# Designing a nanobody against an Achromobacter ruhlandii DUF6911 family protein

Target, possibly one domain of the DUF6911 family protein: MDERLQEYSKGLPGVLVARLDPSPKFGPQKLRLYAEEFNYLLMLGEYSDNGDYAVRTLRTSSADTFKAIFGEPYPAASITTDFLLVCQIFKEFVERHDVSKEMMLE

Starting nanobody, numbered sequentially like the target: QVQLQESGGGLVQAGGSLRLSCKASGILSRFASITWYRQAPGKERELVALIHSFGLIYTVDSVKGRFTISRDNVQNTVYLEMNNLKPEDTAVYYCNARDKDSLENYWGQGTQVTVSS

Folding the sequences together gives this model.
Amino acid sequence: MDERLQEYSKGLPGVLVARLDPSPKFGPQKLRLYAEEFNYLLMLGEYSDNGDYAVRTLRTSSADTFKAIFGEPYPAASITTDFLLVCQIFKEFVERHDVSKEMMLE
Amino acid sequence: QVQLQESGGGLVQAGGSLRLSCKASGILSRFASITWYRQAPGKERELVALIHSFGLIYTVDSVKGRFTISRDNVQNTVYLEMNNLKPEDTAVYYCNARDKDSLENYWGQGTQVTVSS
């Protein structure tokens, strides 16, 4: 487990980026985590086969409220407090070069 | 080095409309967000509207329904369309861009909006 992930489990703030190397032309390329006070925002960046760029996030609810991460509002439905889920998603990304669409949606 | 240039401010009568532009010197996708702030004399700078890199939009309640933020990724420009303007909207409007990884903020110089009664 990345040592920075362990710090985020204790509520320390930070940014973590995992990227595929070499970078594929299509599909997932980067998984970005914003962590602040046990709030975790995961953003999976990918290129579609037609060249469009998209970001997939968690969808933890249908609510359309907002929650602050680093002083900026983000959809609360995209934020989790489940650190084990964060670890699972990073492991899946590193090992499989993707994350299931059941866990992360556009 | 990121540079942001605001334009489109001016004097308008209450009930009028203006469109502000924020042109970035680089590709908008490098930023986590582009945000419009405003600052009236003697007041703290306040967030007005924000657009995330993934296209989701946040607008503060005081301007919701009247102001619309949008972006053009080809021209690397973010807009703030302001309708039904009120005297309390009078302020200097600033554009802010936040880097995705460092979270560093880049600011424009501001554009004055003045709404007369």

All structures and binding effects here are model predictions, not experimental findings.

## Arg98Asn and Asp101Ala

How is predicted binding affected by Arg98Asn with Asp101Ala? It suffers badly, and no reliable pose emerges. In the baseline, the best design so far, these CDR3 residues form salt bridges: Arg98 with target Glu72, and Asp101 with target Arg32. Arg98 also hydrogen-bonds to the backbone of target Phe70. Neutral side chains cannot supply either charge, though which loss matters more is unclear.

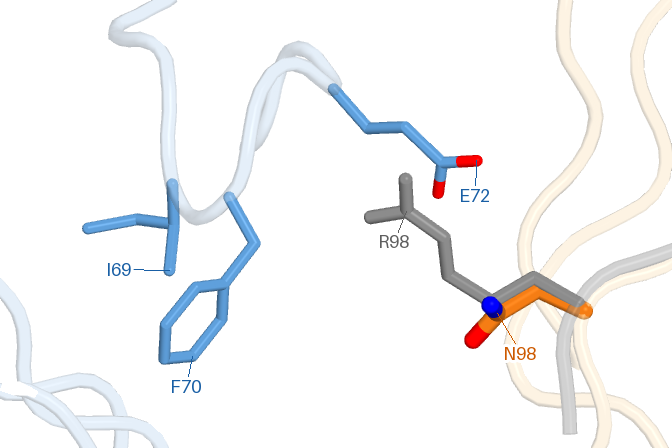
Arg98Asn overlaid on the earlier pose near target Ile69, Phe70 and Glu72, with the old side chain gray, the new one orange and target residues blue. Here and below, any dashes link polar atoms that lie close in one sampled model; the text counts only contacts that most of the models share.

## Leu50Arg

Would Leu50Arg in CDR2 compromise the binder's hold? Yes, severely, the model predicts, and it finds no dependable pose. Leu50 rests against target Glu72 and Pro73. Arginine might seem a natural partner for the glutamate, but perhaps its long, charged side chain does not fit here.

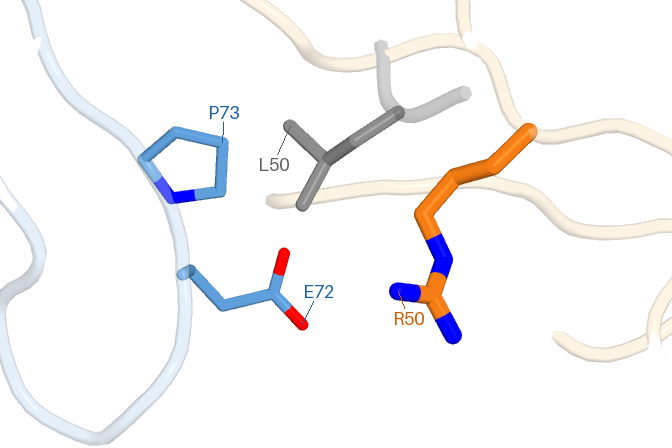
Leu50Arg beside target Glu72 and Pro73.

## His52Arg

Is the His52Arg mutant better, worse or tied? It ties in predicted binding. Arginine preserves this CDR2 position's hydrogen bond to the target Pro73 backbone and its packing on Tyr74, adding a salt bridge to Glu72 and a hydrogen bond to Tyr74. However, binder Phe54 loses touch with that tyrosine, which may offset the gains. The baseline keeps histidine.

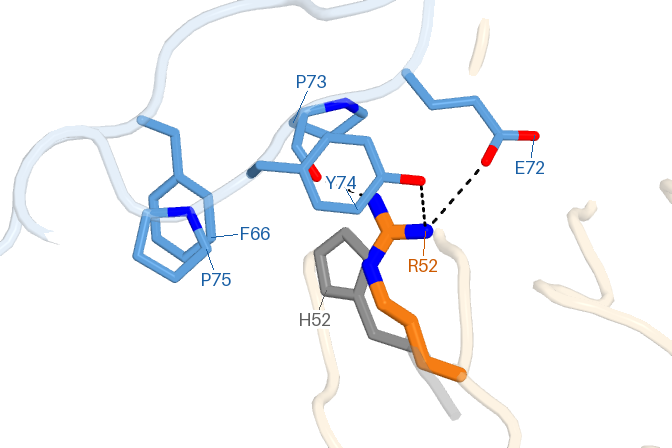
His52Arg among target Phe66, Glu72, Pro73, Tyr74 and Pro75.

## Arg98Ser and Leu103Lys

Is it true that Arg98Ser with Leu103Lys would outperform the baseline? No, it is predicted to fall far short, without a credible pose. Serine gives up the salt bridge to target Glu72. Lysine brings charge to a CDR3 position where leucine lies against target Val15, Tyr34 and Phe70, a largely hydrophobic patch. Either replacement could be responsible.

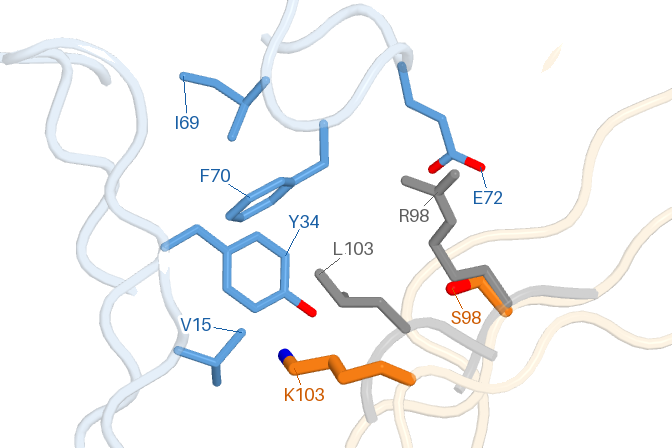
Arg98Ser and Leu103Lys overlaid on the earlier pose, with target Val15, Tyr34, Phe70 and Glu72.

## Lys100Leu and Asp101Glu

How would a binder carrying Lys100Leu and Asp101Glu fare? Worse than the baseline, by prediction. Leucine removes a positive charge near target Arg32 while retaining the packing on it and the backbone hydrogen bond to target Tyr34. The longer Glu101, though, pairs with target Arg19 instead of Arg32. That switch may outweigh any relief from repulsion.

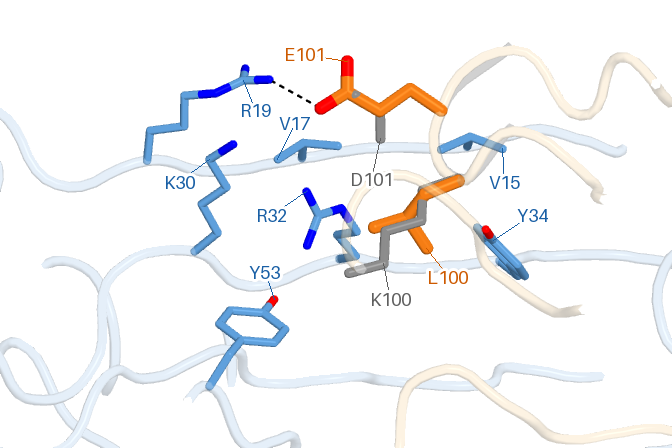
Lys100Leu and Asp101Glu near target Arg19, Arg32 and Tyr34.

## Leu56Thr

Does Leu56Thr push affinity up or down? Up, in the model, and this mutant becomes the baseline. Leu56 in CDR2 packs against target Pro75; threonine keeps that contact and also meets target Phe66. Its compact, branched shape may sit more comfortably between those rings.

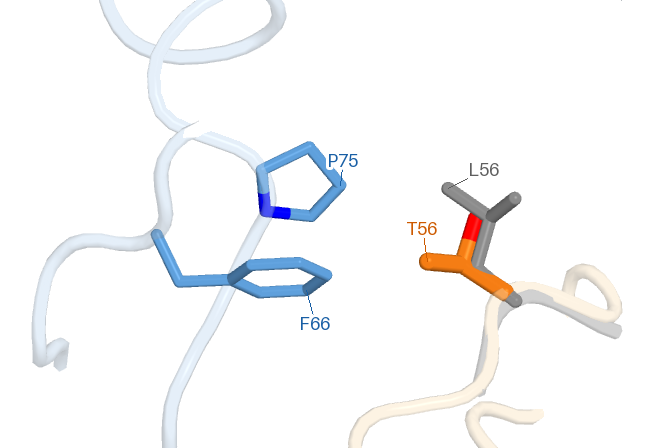
Leu56Thr with target Phe66 and Pro75.

## Tyr58Val

What does Tyr58Val in CDR2 do to binding? It weakens it, according to the prediction. Valine touches target Phe66 and Pro73 just as tyrosine does, so the contacts alone do not explain the drop. A broad aromatic face may cover these rings better.

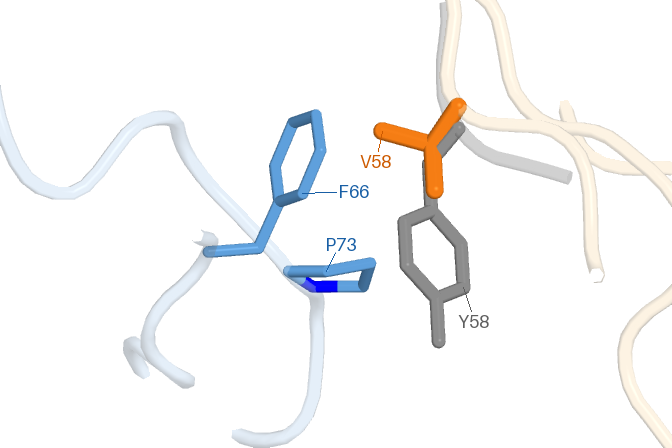
Tyr58Val against target Phe66 and Pro73.

## Arg98Ser and Leu103Phe

Would Arg98Ser with Leu103Phe loosen the binder's grip? Yes, a large loss is predicted, with no trustworthy pose. Phenylalanine keeps position 103 hydrophobic for target Val15, Tyr34 and Phe70, although it is bulkier. The missing Arg98, with its bonds to target Phe70 and Glu72, is a recurring suspect but is not tested alone.

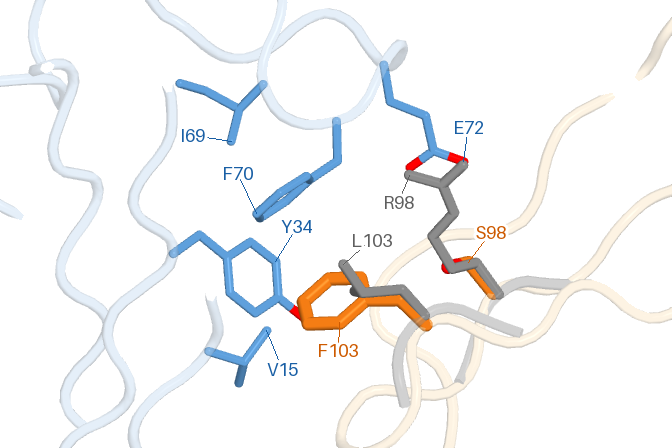
Arg98Ser and Leu103Phe overlaid on the earlier pose, with target Val15, Tyr34, Phe70 and Glu72.

## Leu103Trp and Asn105Tyr

Does Leu103Trp with Asn105Tyr win, lose or tie? It loses heavily in predicted binding, and the pose shifts. Tryptophan leaves target Val15 and Phe70 for Arg32 and Met43, staying with Tyr34. Tyr105 hydrogen-bonds to target Glu72, which asparagine only grazes. Meanwhile binder Phe54 loses its packing on target Met43, Val55 and Tyr74. The larger CDR3 side chains may be levering CDR2 out of place.

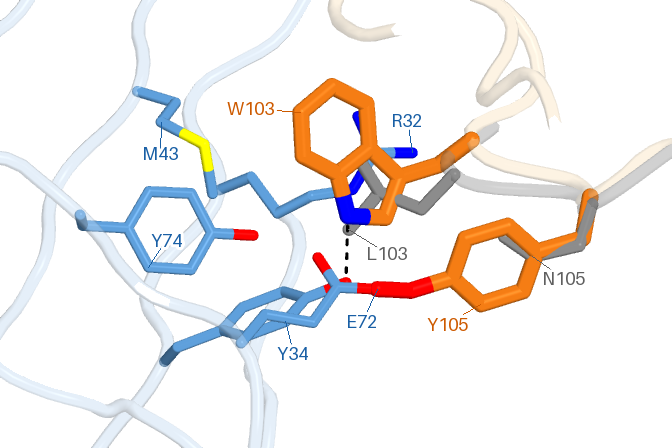
Leu103Trp and Asn105Tyr near target Arg32, Tyr34, Met43 and Glu72, with the old binder overlaid on the new pose.

## Ala32Leu and Lys100Gln

Would Ala32Leu with Lys100Gln beat the baseline? Yes, the prediction improves, and both replacements are carried forward. In CDR1, alanine touches target Tyr34, while leucine also reaches Met43 and Tyr74. Gln100 trades lysine's like-charge encounter with target Arg32 for a hydrogen bond. Binder Ser29 and Phe54 also gain contacts with target Tyr53 and Thr57, respectively. Fuller packing and kinder electrostatics could both contribute.

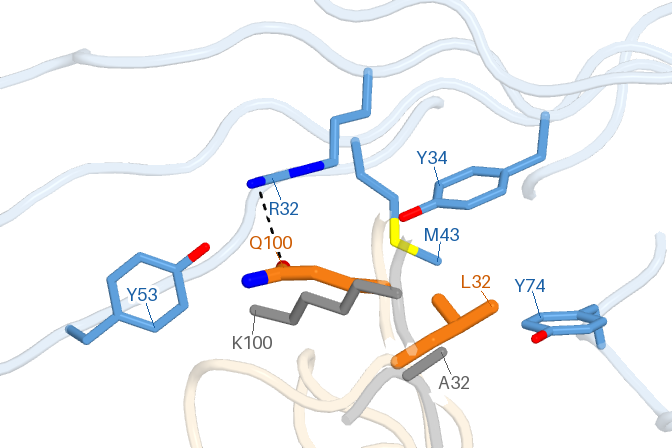
Ala32Leu and Lys100Gln with target Arg32, Tyr34, Met43 and Tyr74.

## Leu32His and Arg98Lys

Were the binder to carry Leu32His and Arg98Lys, how would it compare? It is expected to bind far more weakly. Histidine gains a hydrogen bond to target Tyr74 but loses Tyr34. Lysine, despite its charge, only brushes target Glu72 and loses the backbone bond to Phe70. Arginine's forked, hydrogen-bonding tip may therefore matter, although the histidine could share the blame.

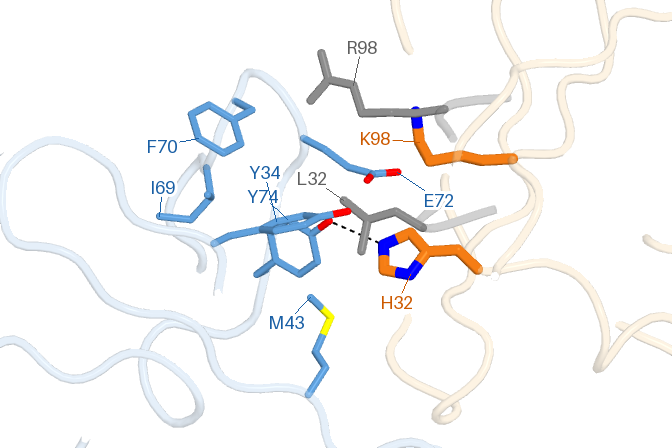
Leu32His and Arg98Lys with target Tyr34, Phe70, Glu72 and Tyr74.

## Ser33Asn and Tyr58Met

Which way do Ser33Asn and Tyr58Met move affinity? Sharply down, in the prediction. Asn33 in CDR1 retains serine's hydrogen bond to target Glu72 and adds one to Tyr74, while Met58 still touches target Phe66 and Pro73. These contacts do not account for the decline, though losing the aromatic ring is again a possible cause.

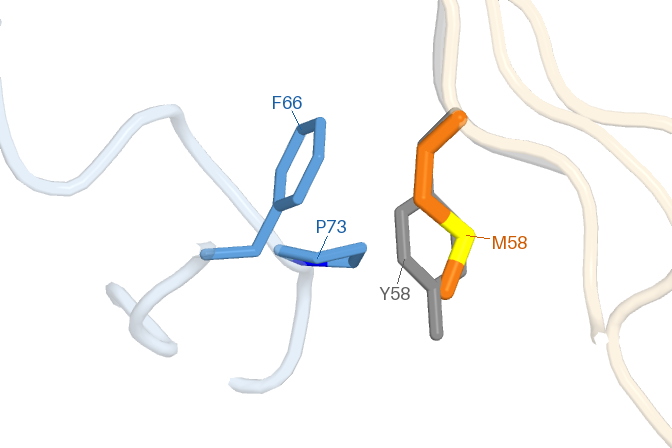
Tyr58Met against target Phe66 and Pro73.

## Leu32Ile and Leu50Gly

How does binding respond to Leu32Ile with Leu50Gly? It is predicted to weaken. Isoleucine keeps target Tyr34 and Tyr74 but misses Met43, and glycine gives up leucine's packing on target Glu72. Binder Phe54 also loses target Met43 and Thr57. New salt bridges from binder Asp101 to target Arg19 and Lys30 apparently cannot repay the thinner packing.

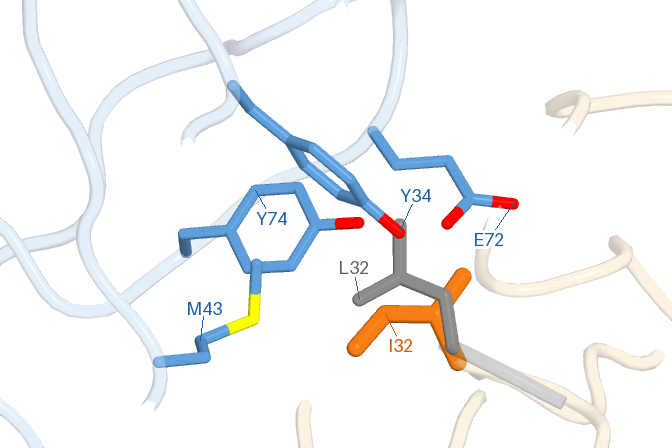
Leu32Ile near target Tyr34, Met43 and Tyr74.

## His52Ser and Gln100Arg

Would His52Ser with Gln100Arg compromise the hold? Probably not; the modelled hold stays about the same. Serine still touches target Tyr74 but drops the bond to the Pro73 backbone, and Arg100 puts positive charge back beside target Arg32. The contacts leave this tolerance unexplained, but it suggests neither side-chain hydrogen bond is essential. The baseline stands.

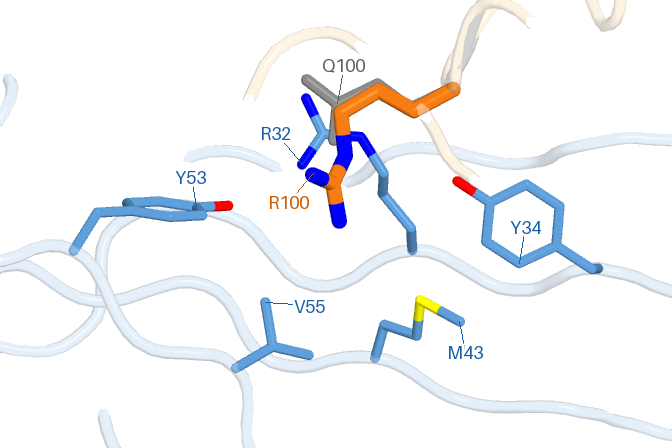
Gln100Arg near target Arg32 and Tyr34.

## Asn105Arg

Is Asn105Arg a gain, a loss or a tie? The model calls it a tie, so asparagine stays. Arginine forms a salt bridge with target Glu72 from a position that has no lasting contact in the baseline. That glutamate already pairs with binder Arg98, so another positive partner may add little.

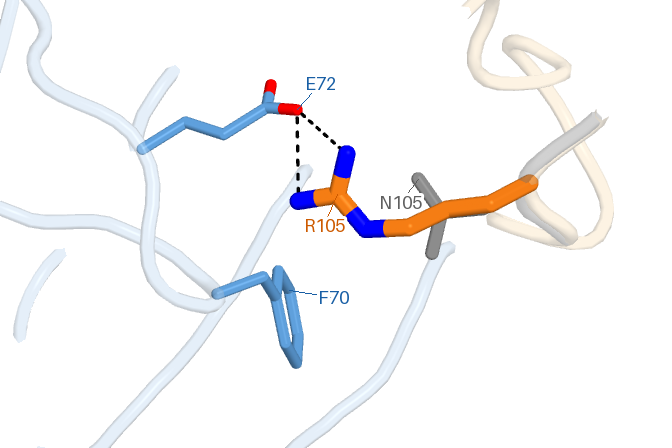
Asn105Arg near target Phe70 and Glu72.

## Ile57Val and Tyr58Gly

Is it true that Ile57Val with Tyr58Gly would outdo the baseline? No, it is predicted to do far worse. Valine loses isoleucine's faint contact with target Phe66, while glycine only skims Phe66 and abandons Pro73. The pose shifts, and binder Leu32 comes away from target Tyr34 and Tyr74. Tyr58 may help position the whole binder.

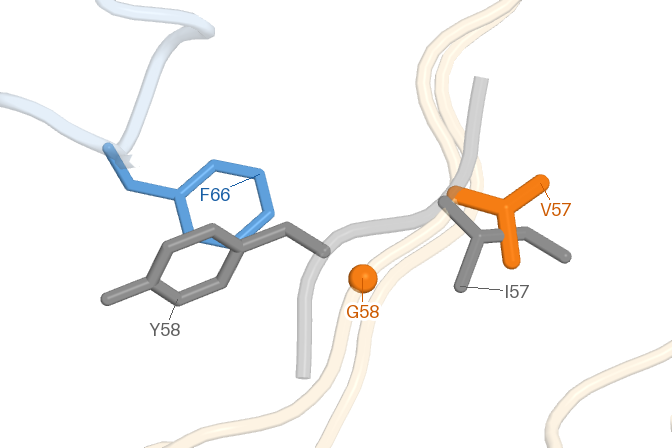
Ile57Val and Tyr58Gly near target Phe66, with the old binder overlaid on the new pose.

## Tyr58Arg

How would the binder fare with Tyr58Arg alone? Far worse than the baseline, the model predicts. Arginine still lies against target Phe66 and Pro73, but its charge finds no partner. Together with the valine, methionine and glycine mutants, this suggests that the patch prefers a broad, uncharged ring.

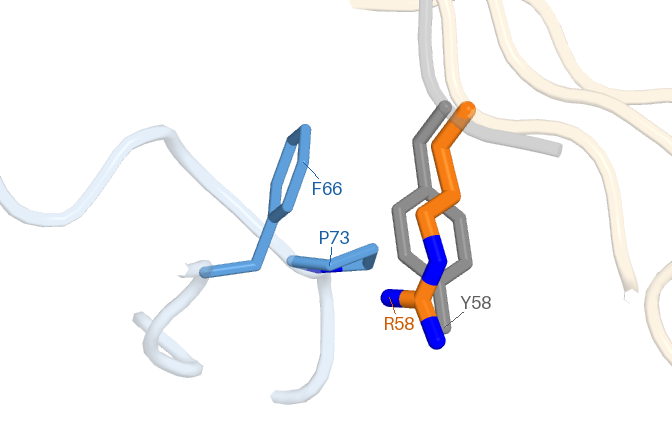
Tyr58Arg against target Phe66 and Pro73.

## Ser53Ile and Ile57Thr

Do Ser53Ile and Ile57Thr in CDR2 raise or lower affinity? They raise it, by prediction, and both join the baseline. Serine only grazes target Met43 and Val55, whereas isoleucine packs against Val55. Binder Thr57 remains in marginal contact with target Phe66. The added hydrophobic packing is a plausible cause, though neither replacement is tested separately.

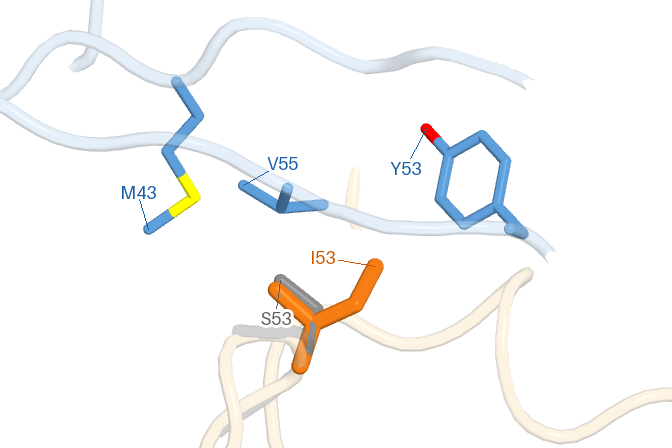
Ser53Ile near target Met43, Tyr53 and Val55.

## Leu32Trp and His52Phe

How is binding affected by Leu32Trp with His52Phe? The prediction worsens greatly, and no convincing pose is found. Binder Leu32 and His52 both lie against target Tyr74, so enlarging them together may overcrowd it. Phenylalanine also cannot make histidine's bond to the target Pro73 backbone, but the serine mutant suggests that bond is dispensable.

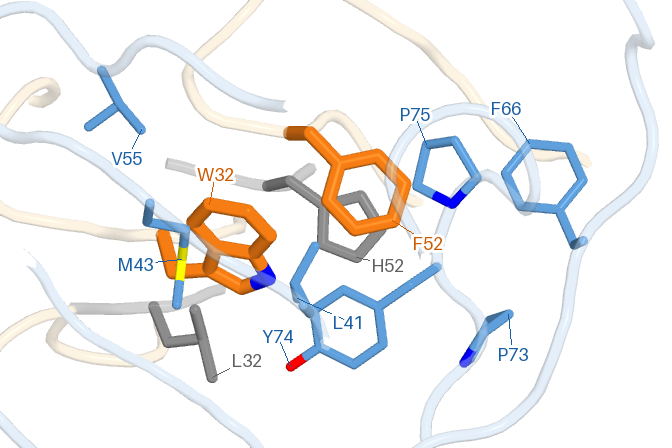
Leu32Trp and His52Phe near target Met43, Pro73 and Tyr74.

## The best design

The best design carries Ala32Leu, Ser53Ile, Leu56Thr, Ile57Thr and Lys100Gln. It has a confidently modelled interface and is predicted to bind far better than the starting nanobody.

Final sequence: QVQLQESGGGLVQAGGSLRLSCKASGILSRFLSITWYRQAPGKERELVALIHIFGTTYTVDSVKGRFTISRDNVQNTVYLEMNNLKPEDTAVYYCNARDQDSLENYWGQGTQVTVSS

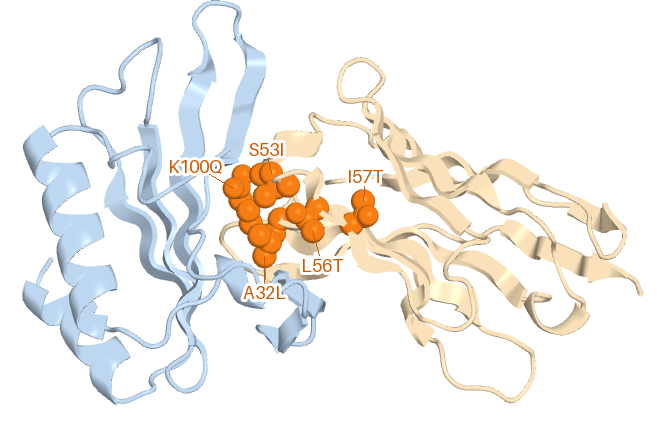
The final complex, with the target pale blue, the binder pale orange and side chains that differ from the start as orange spheres.

## What this target wants

In CDR3, the predictions favor Arg98 for target Glu72 and the Phe70 backbone, Asp101 for target Arg32, and Leu103 for target Val15, Tyr34 and Phe70. Neutral Gln100 suits target Arg32, though this position seems tolerant. All of that evidence comes from paired replacements.

In CDR1 and CDR2, they favor well-fitted packing: Leu32 against target Tyr34, Met43 and Tyr74, Ile53 on target Val55, and compact Thr56 between target Phe66 and Pro75. Binder Tyr58 covers target Phe66 and Pro73, while the unchanged Phe54 spans target Met43, Val55, Thr57, Tyr74 and Pro75. Binder Leu50 and Ser33 flank target Glu72.

The predictions argue against replacing Arg98, removing the ring at binder position 58, putting arginine at 50, or including tryptophan at 32 or 103. Extra salt bridges to target Glu72 bring no computed gain.